The target is a bacterial clan AA aspartic protease, or possibly one domain of it.

Target sequence: MELQGRMDENGQMWLTVTVRGMRGETTIEAMVDSGFTWALALPISIAVPLGLELVDFRPAELADGTIRHFFAFAVTVVIGDREFPTVCLVTEAGTPLLGTLFMQSLGATLTARFAENAVTLSVPDA

Starting minibinder: MSVDELEEIIEDLIEENDGDDREYLKNLLKAAKIIKEEPDEEDIEEGTKLLAKMIYELEKLIK

Structure prediction before any mutation:
């Protein structure tokens, strides 16, 4: 499977995904963030209407080496013809993020062609 | 707000609602109970703040 993303004027990469919870689903643009080690982050304004089921309160290591606990919520990410059940971090505000766990779990190849302002995501067949 | 106060608010909302809203509120009540068992006060405080904001946002949707 191969999908087209978007590169913005600052060189940030965006993918369109549908996120599904207990109460509904919505389609969003999420920024690809190679420094984010979870699969997905959603702000409250997106996450709460979806009705995401709490799964866990788990430790994660911050950039400064401290360990904090964060709520993990169950979510299904739909991208192209694939459904990917995973967990997400809910933030007070901000941009939805797709992290390295998302890419690793799909076995994805992300290609940025900066001269062309093009982003492609290649996912092996299941 | 304390996690105990937040738990009471969620319990009241559960009694006032039914269907999918009630089930989601019950799931969020579980979050409050999990926070109370954390030994780290900063994790309790941060978890409580996030959950309170989620409840506030949810109340706007079910009004």

Every structure here, and every gain, loss or tie, is estimated by computation rather than measured.

## Round 1: Glu38His

We begin in a binder loop, where Glu38 rests against the target's Phe57. With histidine there, the modelled interface improves, and this becomes the running best. His38 keeps Phe57 and also reaches the target's His69, perhaps because a flat ring sits well beside two other rings.

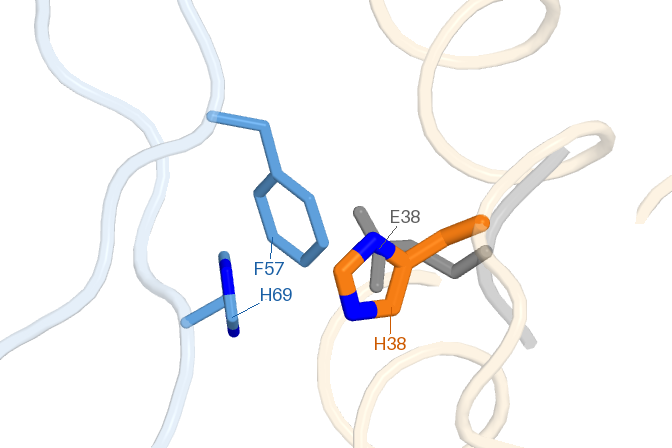
Glu38His beside Phe57 and His69, with the old side chain gray, the new one orange and target residues blue. The close-ups each come from a single predicted structure, whose polar contacts are dashed; the text goes by what most predictions agree on, which may be fewer bonds.

## Round 2: Tyr24Phe

Tyr24, in the binder's second helix, lies against the target's Arg23, Gly51 and Leu52. Removing its hydroxyl is predicted to boost binding, so we carry Phe24 forward. The ring keeps Gly51 and Leu52 but trades Arg23 for Val48, which suggests that this patch prefers a wholly nonpolar ring.

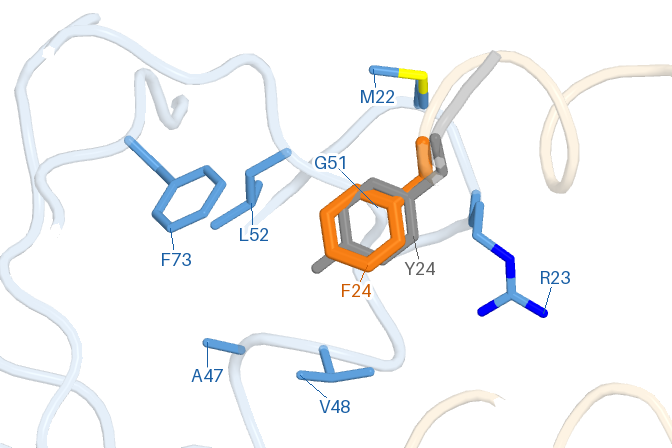
Tyr24Phe among target residues including Arg23, Val48, Gly51 and Leu52.

## Round 3: Phe24Trp/Asp43Phe

Phe24 touches the target's Val48, Gly51 and Leu52, while Asp43, in the binder's third helix, hydrogen-bonds to the target's His69. When both change, the modelled interface deteriorates sharply. Trp24 exchanges Leu52 for Arg23, and Phe43 meets His69 without the bond. Either ring may be too bulky, but we cannot separate their effects.

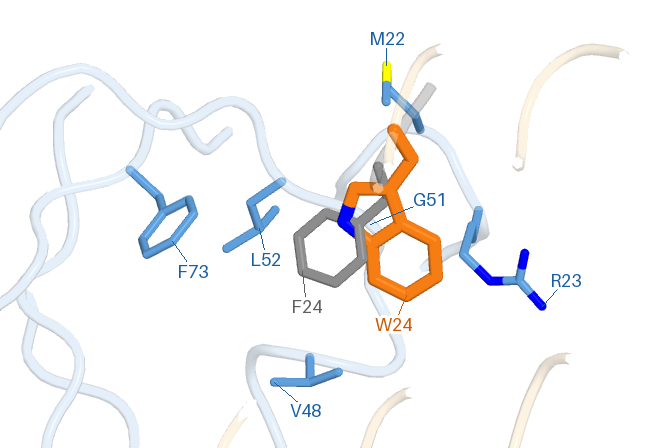
Phe24Trp near the target's Arg23, Val48, Gly51 and Leu52.

## Round 4: His38Asp/Asp43Ser

In the running best, the binder's His38 and Asp43 both hydrogen-bond to the target's His69, and His38 also touches its Phe57. This pair of changes is predicted to diminish binding. Ser43 preserves its bond, whereas Asp38 hardly reaches either target ring. The shortened side chain at 38 is a plausible cause, though it is not tested alone.

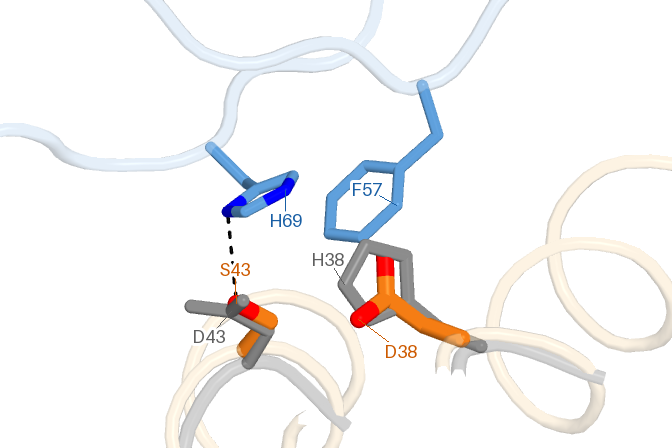
His38Asp/Asp43Ser with the target's Phe57 and His69.

## Round 5: Glu23Pro

The binder's Glu23 only grazes the target's Met22. With proline in its place, predicted binding falls steeply. Pro23 makes no lasting contact, and its neighbours rearrange: the binder's Asp20 loses the target's Met22 and Arg23, and Phe24 leaves the target's Val48. Proline lacks a backbone amide hydrogen and probably distorts the second helix.

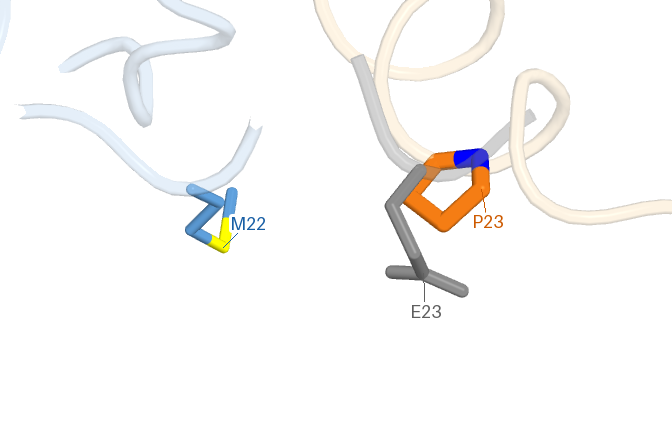
Glu23Pro next to the target's Met22.

## Round 6: Asp21Asn

Asp21, in the binder's second helix, forms a salt bridge with the target's Arg23. Swapping acid for amide leaves the modelled interface about as good, and we keep the running best. Asn21 hydrogen-bonds to the same arginine, so a small polar partner seems sufficient.

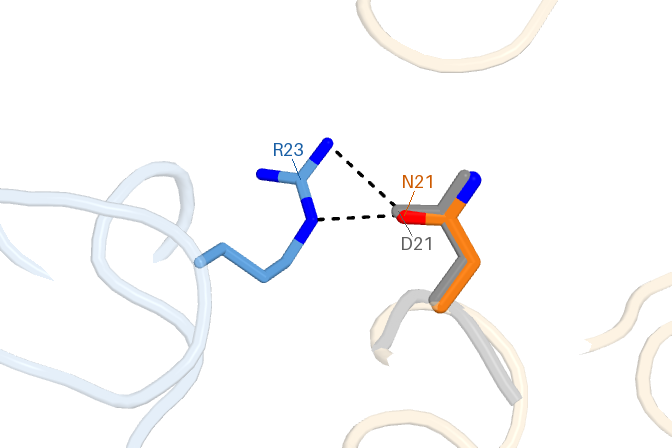
Asp21Asn facing the target's Arg23.

## Round 7: His38Glu

Now the binder's His38, which touches the target's Phe57 and bonds to its His69, returns to glutamate. Predicted binding is essentially unchanged, and histidine stays. Glu38 contacts only Phe57, which the binder's Ile35 now touches too. Histidine's earlier advantage apparently depends on context, since Phe24 has arrived in between.

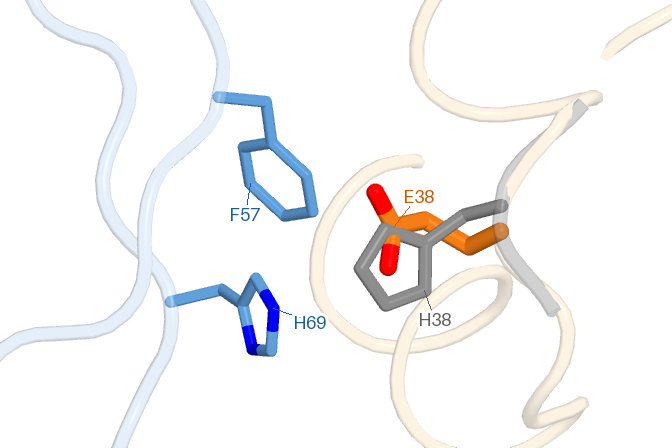
His38Glu beside the target's Phe57 and His69.

## Round 8: Glu57Phe

On the binder's third helix, Glu57 leans against the target's Ile44 and Val48. Phenylalanine here is predicted to diminish binding. The ring keeps both partners and adds the target's Ser45 and Pro49, so lost local contact is not the explanation. A bulky side chain may simply suit this site less well.

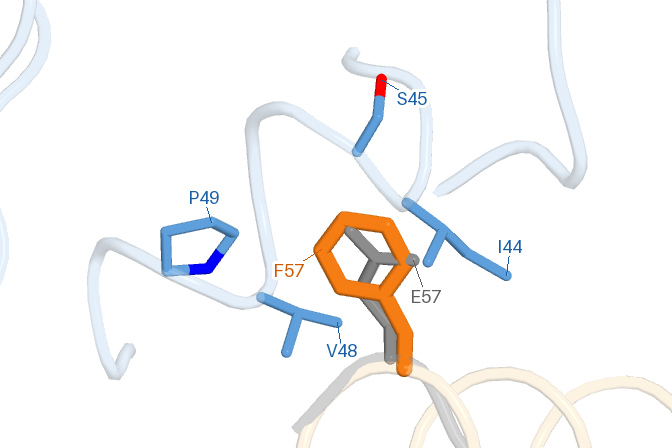
Glu57Phe against the target's Ile44, Ser45, Val48 and Pro49.

## Round 9: Asp20Glu

The binder's Asp20 sits against the target's Met22 and Arg23. Lengthening it by one carbon makes little difference to the modelled interface, so aspartate remains. Glu20 retains the same partners and the same charge, which probably explains the tolerance.

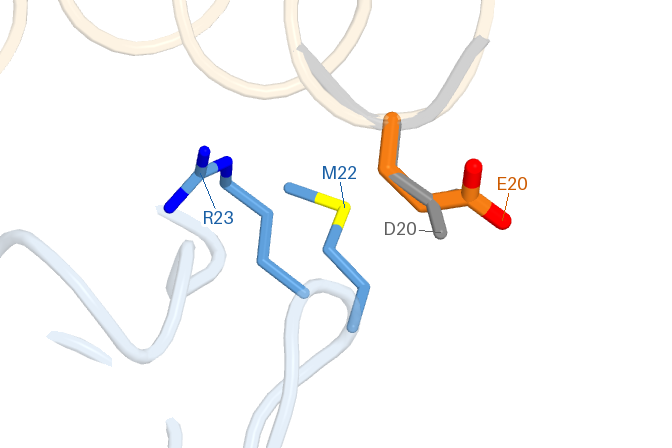
Asp20Glu with the target's Met22 and Arg23.

## Round 10: Asp43Glu/Leu61Met

Both changes lie in the binder's third helix, where Asp43 bonds to the target's His69 and Leu61 touches its Pro49. Together they are predicted to diminish binding greatly. Glu43 bonds to the His69 backbone instead, and Met61 adds the target's Val48, while the binder's Met54 loses the target's Phe71. The longer side chains might unsettle the helix's fit, but neither can be singled out.

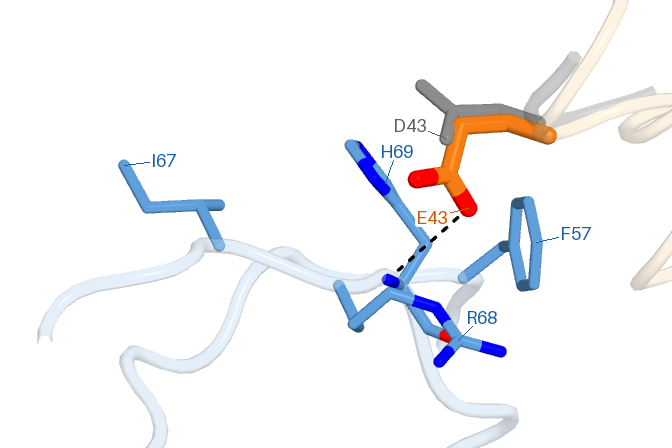
Asp43Glu near the target's Phe57, Arg68 and His69.

## Round 11: Asp20Tyr

We return to the binder's Asp20, next to the target's Met22 and Arg23. The modelled interface deteriorates badly with tyrosine. Tyr20 holds Met22 but loses Arg23. Since glutamate is tolerated, this spot likely favors an acid over a large neutral ring.

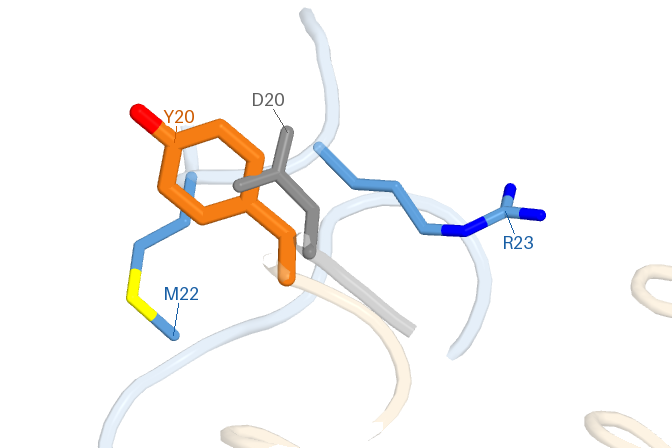
Asp20Tyr by the target's Met22 and Arg23.

## Round 12: Asp21Glu/Ala31Lys

In the binder's second helix, Asp21 pairs with the target's Arg23, and Ala31 nestles against its Leu54 and Phe71. Predicted binding suffers heavily, and the binder can no longer be placed reliably. That leaves no trustworthy contacts to read. A long, charged lysine in a snug nonpolar site is the natural suspect, although Glu21 may contribute.

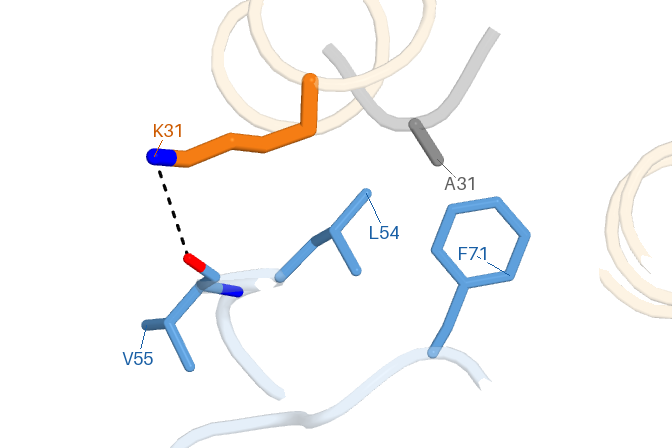
Ala31Lys near the target's Leu54, Val55 and Phe71.

## Round 13: Lys30Val

Along the same binder helix, Lys30 touches the target's Leu54. Valine brings a large deterioration in the modelled interface. It still meets Leu54, but the binder's Asp20 and Met54 lose contacts elsewhere. Valine branches close to the backbone and is a poorer helix former than lysine, so the cost may be indirect.

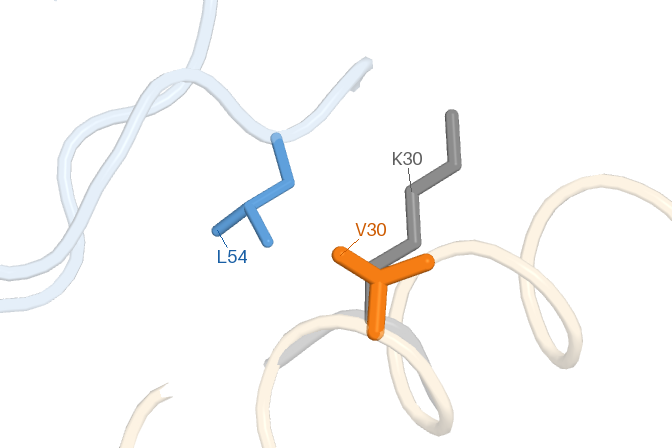
Lys30Val alongside the target's Leu54.

## Round 14: Asn27Gln/Asp43Ile

The binder's Asn27 touches the target's Glu53 and Leu54 and bonds to the Leu54 backbone, while Asp43 bonds to the target's His69. Here the modelled interface improves, giving us a new running best. Gln27 preserves the backbone bond, and Ile43 lies against the target's Phe57 and His69. The binder's His38 lets go of both rings, and its Glu46 gains a bond to the His69 backbone. Nonpolar packing at 43 may help, but the credit belongs to the pair.

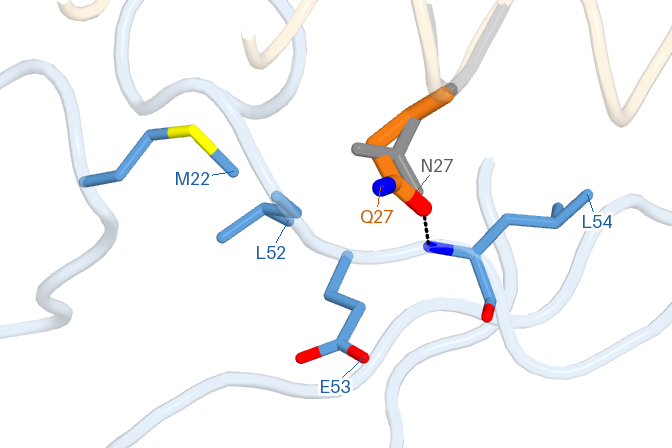
Asn27Gln among the target's Met22, Leu52, Glu53 and Leu54.

## Round 15: Asp21Trp

The binder's Asp21 still makes its salt bridge to the target's Arg23. Tryptophan is predicted to diminish binding severely. The binder shifts, bringing Trp21 onto the target's Val48 and pulling Phe24 off the target's Arg23 and Gly51. The binder's Asp20 takes over the salt bridge. Because asparagine is tolerated earlier, bulk seems a likelier problem than lost charge.

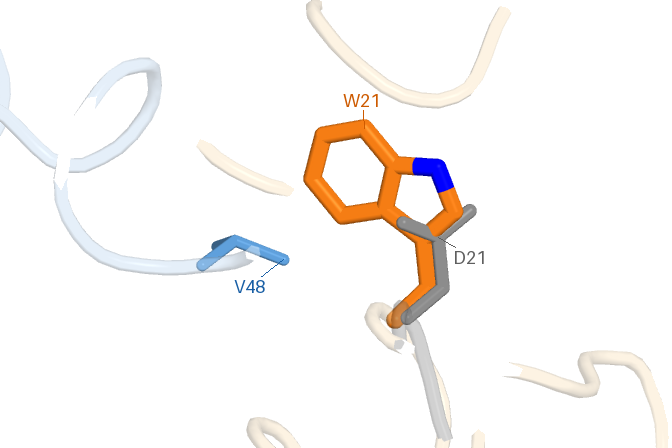
Asp21Trp and the target's Val48, with the old binder laid onto the new pose.

## Round 16: Lys30Asn/Glu57Arg

The binder's Lys30 now just brushes the target's Leu54, and Glu57 rests on the target's Ile44 and Val48. With both replaced, the modelled interface deteriorates markedly. Asn30 stays marginal, Arg57 trades Val48 for the target's Glu92, and the binder's Asp21 loses its salt bridge. Asparagine's weak helix preference or arginine's length and charge could be responsible.

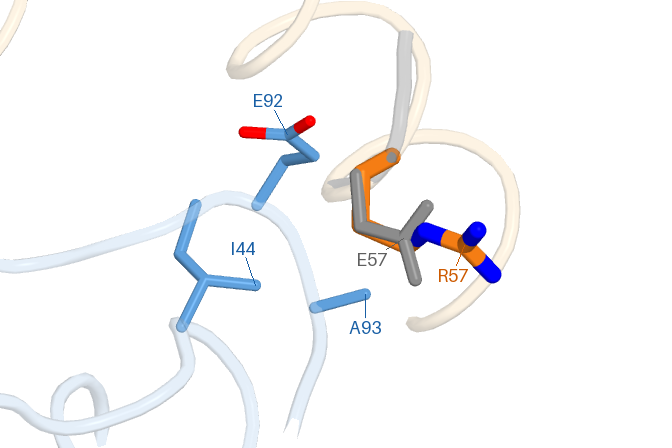
Glu57Arg near the target's Ile44, Glu92 and Ala93, with the old binder laid onto the new pose.

## Round 17: Glu46His

Glu46, in the binder's third helix, forms a salt bridge with the target's Arg68 and bonds to its His69 backbone. Histidine leaves predicted binding roughly level, so glutamate stays. His46 keeps the backbone bond and lies against His69, which may offset the lost bridge.

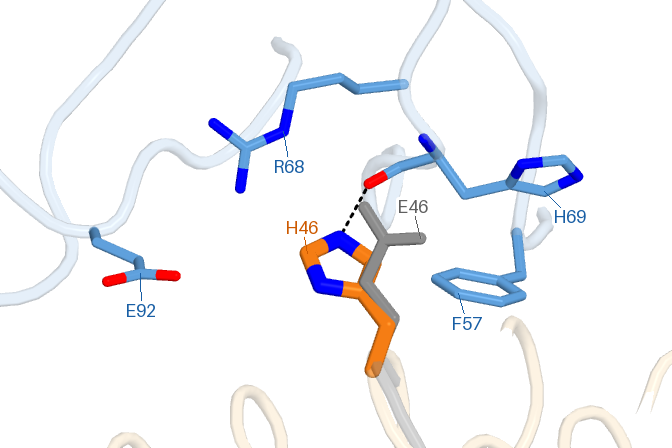
Glu46His among the target's Phe57, Arg68, His69 and Glu92.

## Round 18: Glu57Asn

The binder's Glu57, against the target's Ile44 and Val48, now becomes asparagine. The modelled interface holds about steady, and the running best stands. Asn57 touches the same two residues, suggesting that modest size matters more here than negative charge.

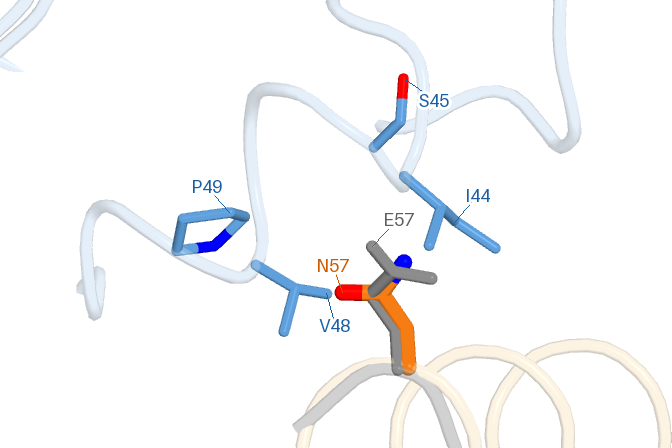
Glu57Asn beside the target's Ile44, Ser45, Val48 and Pro49.

## What the target wants

The overall best comes from round 14. It carries Tyr24Phe/Asn27Gln/Glu38His/Asp43Ile and is predicted to bind far better than the start.

Final sequence: MSVDELEEIIEDLIEENDGDDREFLKQLLKAAKIIKEHPDEEIIEEGTKLLAKMIYELEKLIK

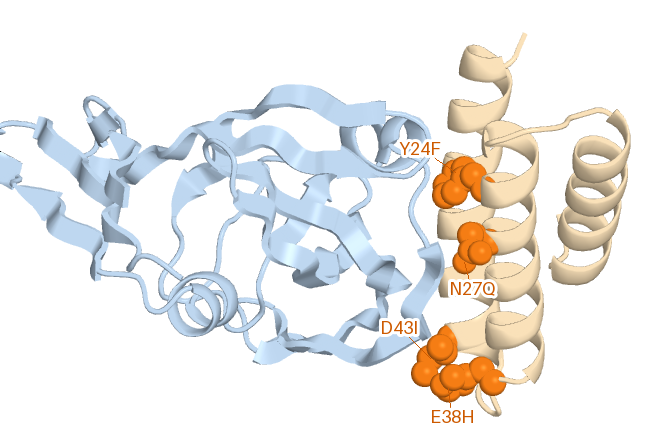
The final complex, with the target pale blue, the binder pale orange and side chains that differ from the start as orange spheres.

The predictions favor nonpolar packing from two binder helices. Phe24 covers the target's Val48, Gly51 and Leu52, while the binder's Ala31, Ile35, Leu50, Leu51 and Met54 gather around the target's Phe71. Met54, Leu58 and Leu61 also line the target helix bearing Ile44, Val48 and Pro49, although most of this packing is never varied on its own.

Around that core, they favor Gln27, bonded to the target's Leu54 backbone, together with Ile43 against the target's Phe57 and His69. Near the target's Arg23, the binder does best with an acid at 20 and a small polar residue at 21. Binder position 46 accepts glutamate or histidine, both bonding to the target's His69 backbone, and position 57 accepts glutamate or asparagine. Histidine at 38 ends without a steady contact.

The predictions argue against large rings at binder positions 20, 21 and 57, proline at 23, valine at 30 and, less certainly, lysine at 31. On this target, touching more residues does not by itself improve the modelled interface.